Nanobody design against translation initiation factor IF-1

The target was translation initiation factor IF-1 from Silvanigrellales: MSREDLLSVEGTVTNVFAGGKYSVSLKTGQTISAKISGRMRKFQISVIIGDKVTVGLSPYDVSHGLIISREKLSARGR

The starting nanobody, numbered sequentially along its chain, was: QVQLQESGGGLVQPGGSLRLSCAASGFISSISMIRWYRQAPGEEREFVAFIIPLLNLMNYADSVKGRFTISRDNGKNTLYLQMNSLKPEDTAVYFCVAFLRSKSKSWGQGTQVTVSS

In silico complex, binder last:
């Protein structure tokens, strides 16, 4: 039986909601619901609208993601 | 409960094309991801490609990128694997596997693809 691997996808935070929930727009054009990882919360790393993030997804349930890292770049960063 | 049925396998010459189908029935709303695997005799199963339908996200093994394409038929609950520029090393039994929200998998029966002159 194959073990599932977490899938990593990149996206941009588009909304912030109460309860530590976020909307992330993926490069595919789709939007998913995500929460910040416990590791990022422990290290007091937060995200805001516009942040580029990496989201971990379970192959068994891709409707709820886990933001595992953040990349903050200037608007003109390349 | 989800049932998958593959079809479209067969014998083809090198450089040829085949289109495999993976038809899903049953509790299809529980499907999170569908993955194609292949297995040649005496070898372990090899990842080929996957699709996450909700996200319209596809990914392919390096060995098939540019040659294989996943597509879907809206309203028929069927996925296709278009296989072009086939090589002898593509010879295998091809399986589709559904990853379900229940944390289980449902396997198809497999369809044989043989690439030989």
């Amino acid at each position: 039986m194959s073990r599932e691997d977490l899938l990593s996808v990149e996206g941009t935070v588009t909304n912030v909601f109460a309860g530590g929930k976020y909307s992330v727009s993926l490069k595919t054009g789709q939007t998913i619901s995500a929460k910040i990882s416990g590791r990022m919360r422990k290290f007091q790393i937060s995200v805001i609208i516009g942040d580029k993030v990496t989201v971990g997804l379970s192959p068994y349930d891709v409707s709820h993601g886990l933001i595992i890292s953040r990349e903050k770049l200037s608007a003109r960063g390349r | 409960q989800v049932q998958l049925q593959e079809s479209g396998g067969g014998l083809v010459q090198p450089g040829g094309s085949l289109r495999l189908s993976c038809a899903a029935s049953g509790f299809i709303s529980s499907i999170s991801m569908i993955r194609w695997y292949r297995q040649a005799p005496g070898e372990e199963r090899e990842f080929v490609a996957f699709i996450i339908p909700l996200l319209n996200l596809m990914n392919y093994a390096d060995s098939v990128k540019g040659r294989f394409t996943i597509s879907r038929d809206n309203g028929k609950n069927t996925l296709y694997l278009q296989m072009n520029s086939l090589k002898p090393e593509d010879t295998a039994v091809y399986f589709c596997v559904a990853f379900l929200r229940s944390k289980s998998k449902s396997w198809g029966q497999g369809t044989q693809v043989t690439v030989s002159s």

All structures and effects described here were predicted by computation, and none was measured.

Trial 1. Ser32→Thr/Leu100→Tyr/Ser104→Tyr left the modelled interface about unchanged. In CDR1, Ser32 had rested on target Tyr60 and hydrogen-bonded to the backbone of Pro59 and Asp61. Threonine added a contact with Val62 but gave up the Asp61 bond. CDR3 positions 100 and 104 only grazed Tyr60, even as tyrosines. Binder Ile52 lost contact with target Leu7, and binder Leu55 with Val62, so gains and losses may have cancelled. The starting design remained the parent.

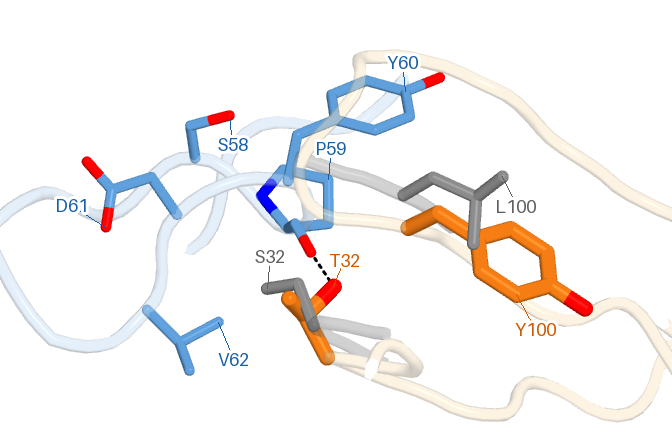
Ser32→Thr and Leu100→Tyr near target Pro59, Tyr60, Asp61 and Val62, with old side chains gray, new ones orange and target residues blue. Throughout, dashed lines are the polar contacts of just the one model drawn; the text goes by what most predictions agree on, which may be fewer bonds.

Trial 2. With Met33→Ser/Leu55→Tyr/Met58→Ile, the modelled interface improved. In CDR2, Leu55 had touched target Ile32 and Val62. The larger tyrosine also reached Leu26 and Gln30, and hydrogen-bonded to the Val62 backbone and, through its own backbone, to Thr28. Ser33 gave up methionine's contact with target Leu7 but added a bond to the Pro59 backbone, while Ile58 merely brushed Lys27. Binder Arg35 gained a bond to the backbone of target Asp5, and binder Leu57 reached Leu26. Better filling and polar anchoring probably both helped. This variant became the parent.

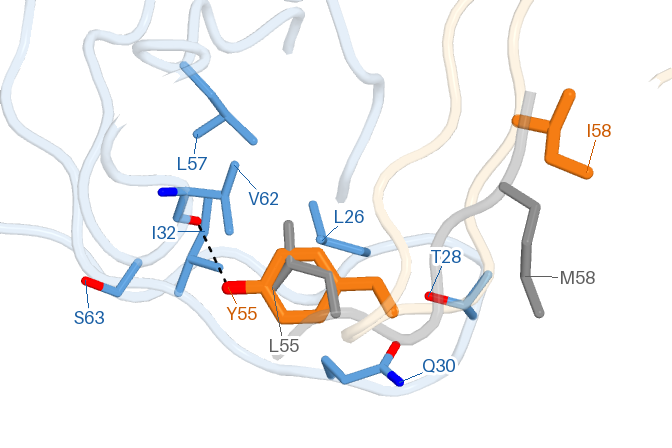
Leu55→Tyr and Met58→Ile near target Leu26, Thr28, Gln30, Ile32 and Val62.

Trial 3. Ser32→Tyr/Phe99→Ile/Lys103→Pro/Lys105→Ile ranked far lower and was dropped. The variant could not be placed reliably on the target. All four original residues had lain against target Tyr60, with Phe99 also covering Pro59 and Ser32 bonding to the backbone of both. Crowding at 32, loss of the ring at 99 or a proline constraining CDR3 could each have disturbed this cluster.

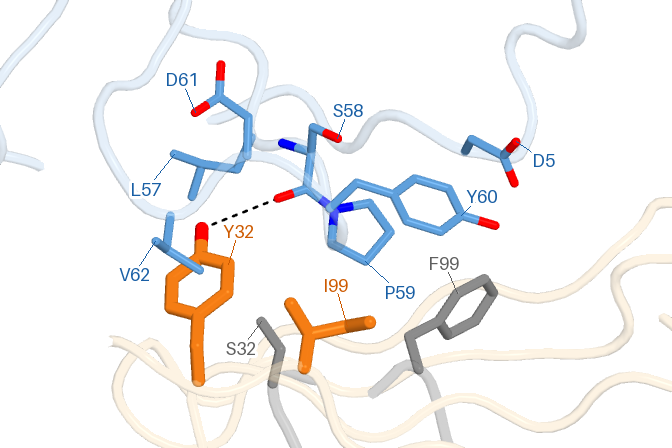
Ser32→Tyr and Phe99→Ile near target Pro59, Tyr60 and Asp61.

Trial 4. The predicted effect of Ser33→Met/Arg35→Tyr/Tyr55→Ser was strongly negative. No dependable binding arrangement emerged. The replaced side chains had bonded to the target backbone at Pro59, Asp5 and Val62, respectively, and serine was probably too short to cover the patch under Tyr55. Met33 had been tolerated in the starting design, making it the less likely sole cause. The parent was kept.

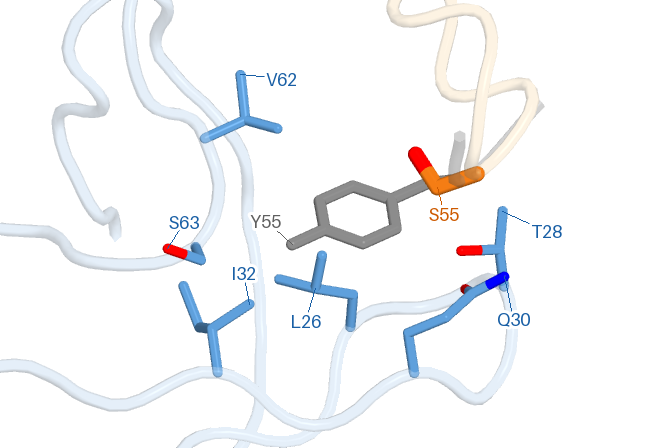
Tyr55→Ser, laid onto the parent's pose, near target Leu26, Gln30, Ile32 and Val62.

Trial 5. After Asn56→Arg/Leu57→Phe/Phe99→Glu/Leu100→Tyr, the modelled interface deteriorated sharply, leaving the binder's position uncertain. Binder Leu57 had fitted against target Val9, Leu26 and Thr28, where a rigid ring may have been too bulky. Glu99 put a charge where phenylalanine had covered Pro59 and Tyr60. Positions 56 and 100 had been marginal, and Tyr100 was tolerated in trial 1, so suspicion fell on 57 and 99. Nothing was carried forward.

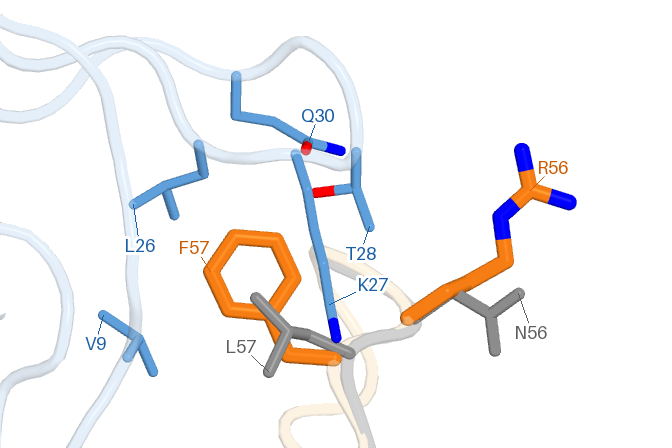
Leu57→Phe and Asn56→Arg, laid onto the parent's pose, near target Val9, Leu26 and Thr28.

Trial 6. Ser33→Gly/Tyr55→Lys/Asn56→Ser/Lys103→Arg ranked much lower, with no credible placement on the target. Glycine removed the hydroxyl available to bond with the target's Pro59 backbone, and lysine brought a flexible, charged chain to the largely nonpolar patch of Leu26, Ile32 and Val62. The edits at 56, which skimmed Thr28, and 103, which leaned on Tyr60, looked milder. The parent stood.

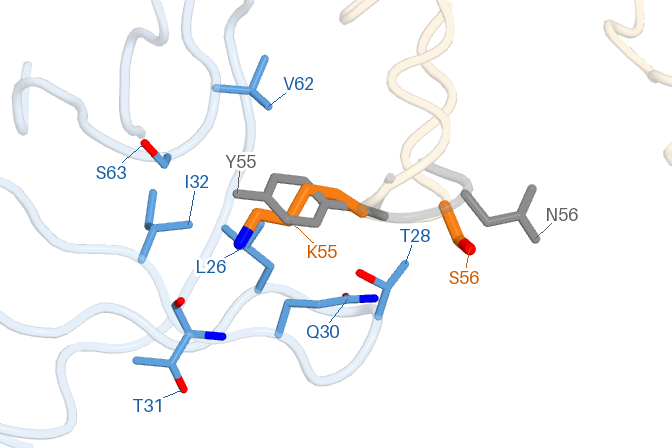
Tyr55→Lys and Asn56→Ser, laid onto the parent's pose, near target Leu26, Thr28, Ile32 and Val62.

Trial 7. For Ser32→Val/Phe50→Leu/Phe99→Met/Ser104→Gly, the predicted effect was heavily negative, and the complex was poorly defined. Binder Phe50 had covered target Leu7 and Val9, and Phe99 had covered Pro59 and Tyr60. Their replacements were hydrophobic but lacked a flat ring, suggesting that shape mattered. Val32 also removed a hydrogen-bonding hydroxyl, and Gly104 may have loosened CDR3, so no single cause was established. The edits were discarded.

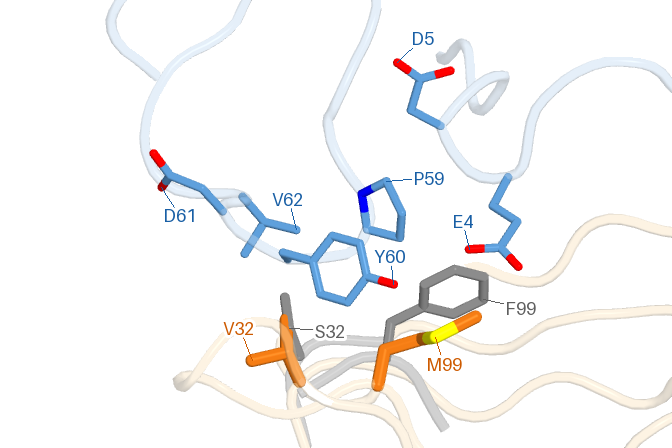
Ser32→Val and Phe99→Met near target Pro59, Tyr60 and Val62.

Trial 8. The modelled interface deteriorated severely with Ser33→Gly/Phe50→Val/Leu57→Arg/Asn59→Glu. No trustworthy arrangement was found. Binder Phe50, Leu57 and Asn59 had lined the target strand from Leu7 to Val9, with Asn59 bonding to the Ser8 backbone. Shrinking one hydrophobic side chain and introducing charges at the other two positions plausibly undid that fit, while Gly33 again removed the hydroxyl near target Pro59. The parent was unchanged.

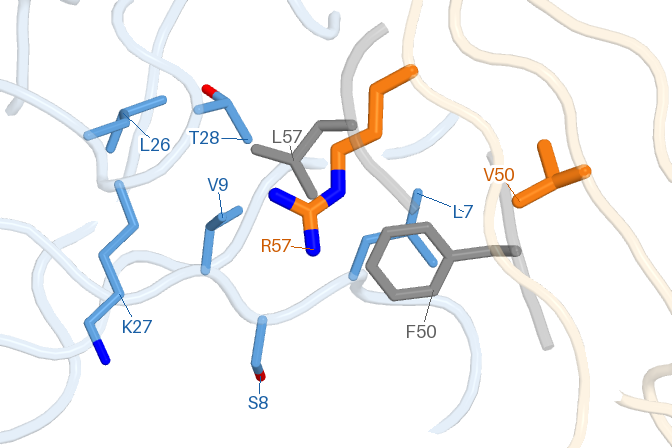
Leu57→Arg and Phe50→Val near target Leu7, Ser8, Val9 and Leu26.

Trial 9. Ser30→Asp/Arg35→Lys ranked higher. Lys35 kept arginine's hydrogen bond to the backbone of target Asp5 and also lay against Leu7, and binder Leu57 picked up a contact with target Lys27. Position 30 had no consistent contact before or after. The slimmer lysine tip may have let its hydrocarbon stem settle on Leu7, although an indirect contribution from Asp30 was not excluded. Both edits passed into the new parent.

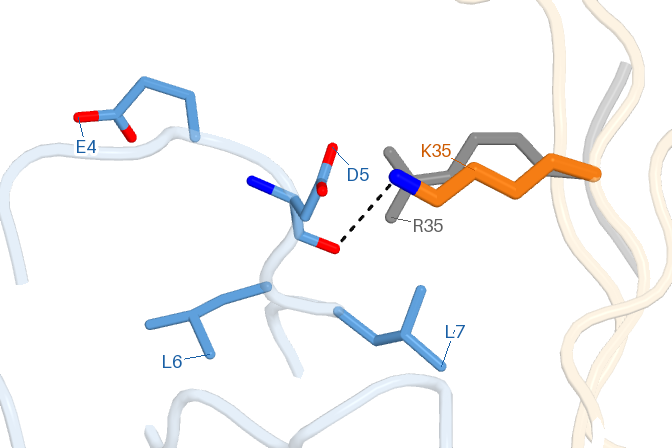
Arg35→Lys near target Glu4, Asp5 and Leu7.

Trial 10. Tyr55→Leu/Lys103→Arg/Ser104→Thr had a negative predicted effect. Leu55 retained only target Ile32, losing tyrosine's contacts with Leu26, Gln30 and Val62 and its bond to the Val62 backbone. Arg103 still rested on target Tyr60, and Thr104 remained at its fringe. With the changes in contact concentrated at 55, the loss of tyrosine was the likeliest cause. The parent was retained.

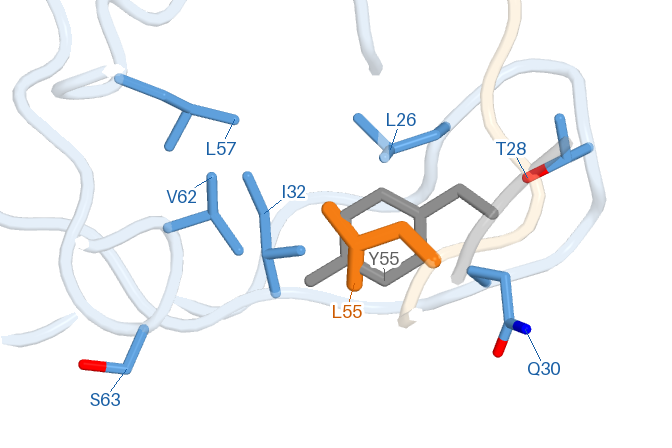
Tyr55→Leu near target Leu26, Gln30, Ile32 and Val62.

Trial 11. With Ile28→Thr/Lys35→Arg/Ile52→Val/Tyr55→Leu, the design ranked far lower. Both Arg35 and the shortened Val52 lost contact with target Leu7. Leu55 touched Ile32 and Val62 and bonded through its backbone to target Thr28, but lacked tyrosine's reach and hydroxyl. Binder Ser33 and Leu57 also lost contacts, while position 28 stayed off the interface. Arg35 added a bond to the target's Glu4 backbone, and both it and Phe99 pressed against Asp5, which apparently did not repay the lost packing. The variant was set aside.

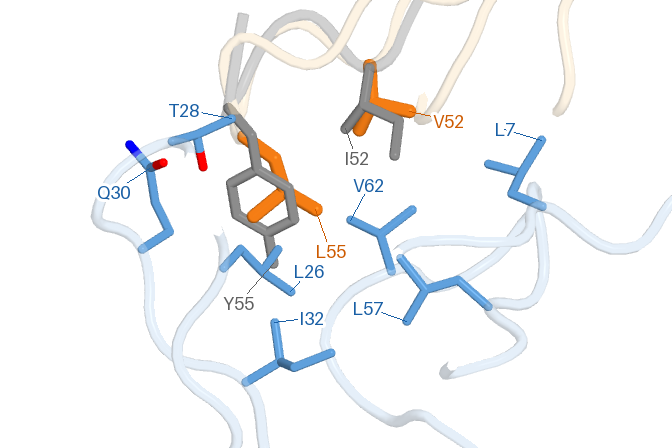
Tyr55→Leu and Ile52→Val near target Leu7, Leu26, Ile32 and Val62.

Trial 12. Ser33→Tyr/Ile52→Glu/Tyr55→Phe made the modelled interface deteriorate greatly, with no reliable orientation remaining. Ile52 had bridged target Leu7 and Val62, a nonpolar setting likely to be costly for a carboxylate. Tyr33 may have crowded target Pro59, and Phe55 lacked the hydroxyl for bonding to the Val62 backbone. With these edits combined, the value of that hydroxyl alone stayed unresolved. The parent stayed in place.

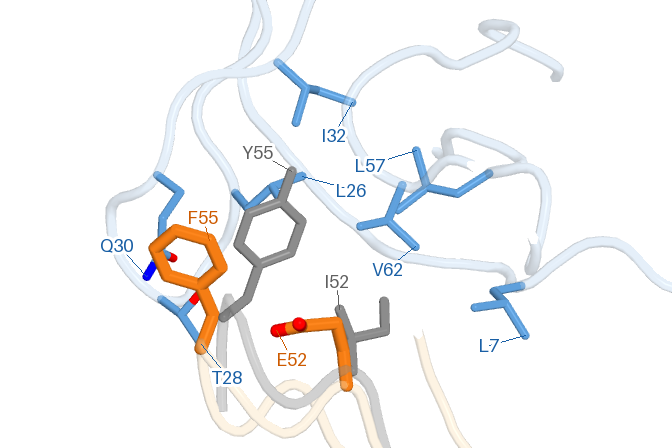
Tyr55→Phe and Ile52→Glu, laid onto the parent's pose, near target Leu7, Leu26, Ile32 and Val62.

Trial 13. The predicted effect of Tyr55→Ser/Phe99→Leu/Ser104→Val was strongly negative, and the binder found no convincing position. Position 104 had hardly met the target, whereas Tyr55 had spanned the patch from target Leu26 to Val62, and Phe99 had covered Pro59 and Tyr60. Removing an aromatic ring from both CDR2 and CDR3 probably weakened both sites at once. None of the edits was kept.

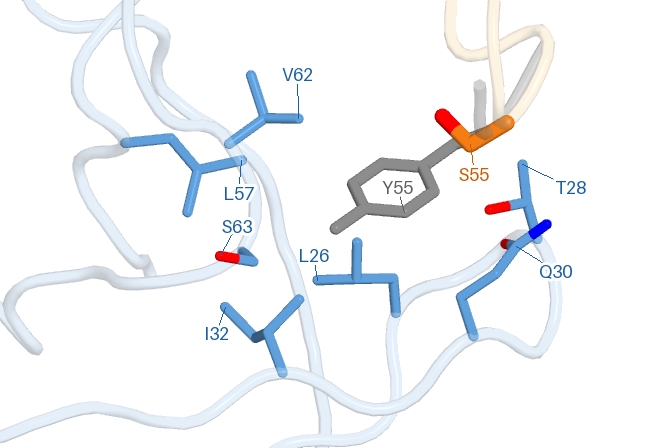
Tyr55→Ser, laid onto the parent's pose, near target Leu26, Gln30, Ile32 and Val62.

Trial 14. Phe99→Gln/Lys103→Ala ranked much lower and yielded no well-defined complex. Both original side chains had leaned on target Tyr60, and Phe99 also on Pro59. Polar glutamine and short alanine offered less nonpolar surface to those rings. Since CDR2 was unedited, the result suggested that it could not hold the modelled complex without this CDR3 packing. The parent was kept.

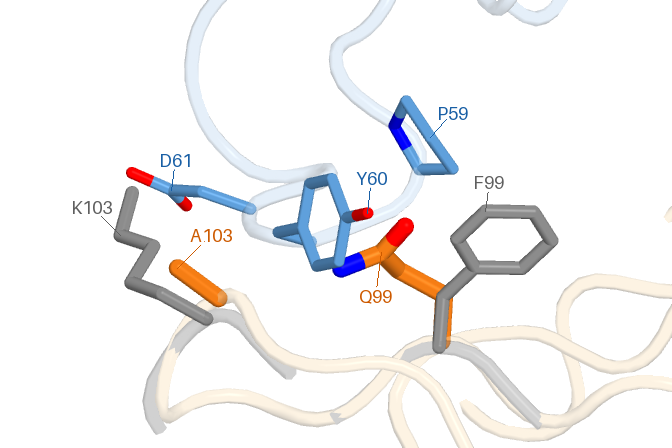
Phe99→Gln and Lys103→Ala, laid onto the parent's pose, near target Pro59, Tyr60 and Asp61.

Trial 15. After Ser32→Val/Leu54→Gln/Asn56→Asp/Leu100→Asn, the modelled interface improved. Val32 traded serine's bonds to the target backbone for nonpolar contact with Pro59, Tyr60 and Val62. Binder Ser33 kept its bond to Pro59 but no longer nestled against it. Gln54 brushed target Gln30 and Val62, Asp56 brushed Thr28, and Asn100 brushed Tyr60. Valine's fit may have helped, as may polar residues at the rim, but neither was isolated. Val32 was thus unlikely to have been the sole problem in trial 7. This variant became the parent.

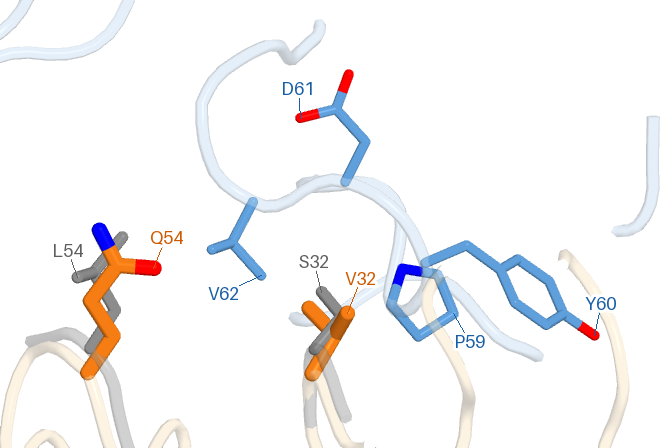
Ser32→Val and Leu54→Gln near target Pro59, Tyr60 and Val62.

Trial 16. Phe50→Val/Ile58→Val/Ser104→Ala had a large negative predicted effect. Phe50 had stretched across target Leu7, Ser8 and Val9, whereas valine only grazed Leu7. Positions 58 and 104 stayed marginal, and a regained bond from the Tyr55 backbone to target Thr28 did not compensate. The uncovered strand was the most plausible explanation, consistent with trials 7 and 8. The parent was retained.

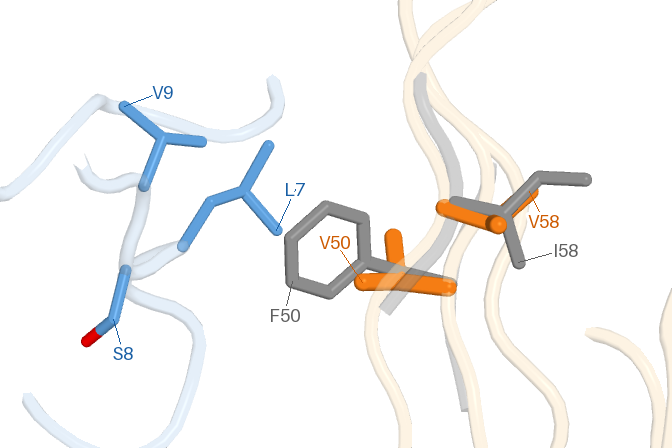
Phe50→Val and Ile58→Val near target Leu7, Ser8 and Val9.

The best design was that of trial 15, which also carried the edits of trials 2 and 9. It ranked far higher than the start, with a confidently predicted interface.

Its sequence was: QVQLQESGGGLVQPGGSLRLSCAASGFISDIVSIKWYRQAPGEEREFVAFIIPQYDLINYADSVKGRFTISRDNGKNTLYLQMNSLKPEDTAVYFCVAFNRSKSKSWGQGTQVTVSS

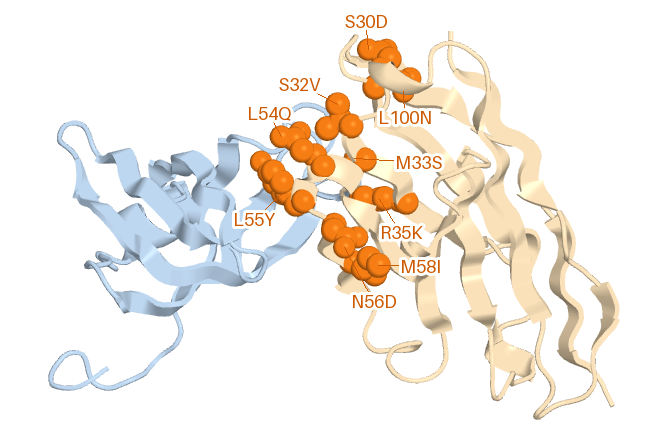
The final complex, with the target pale blue, the binder pale orange and side chains that differ from the start as orange spheres.

The predictions favored a binder that covered the target's nonpolar strand residues and its loop from Pro59 to Val62, with hydrogen bonds to exposed backbone. In CDR2, this meant aromatic Phe50 over target Leu7 to Val9, aliphatic Ile52 between Leu7 and Val62, and Leu57 against Val9 and Leu26. Tyr55 supplied both a ring for target Leu26, Gln30, Ile32 and Val62 and a hydroxyl for the Val62 backbone, while Asn59 bonded to the Ser8 backbone.

In CDR1, the favored combination was compact Val32 against the target loop, small polar Ser33 bonding to Pro59, and Lys35 reaching both the Asp5 backbone and Leu7. In CDR3, aromatic Phe99 and the long side chains of Lys103 and Lys105 gathered around target Tyr60, with Lys105 also forming a salt bridge to Asp5. Binder positions 30, 54, 56 and 100 accepted polar residues.

The predictions disfavored variants that removed the rings at binder positions 50, 55 or 99, put charges at 52, 55, 57 or 99, or placed tyrosine at 32 or 33. Because every trial combined edits, these preferences were inferences, best supported for Phe50, Tyr55 and Phe99.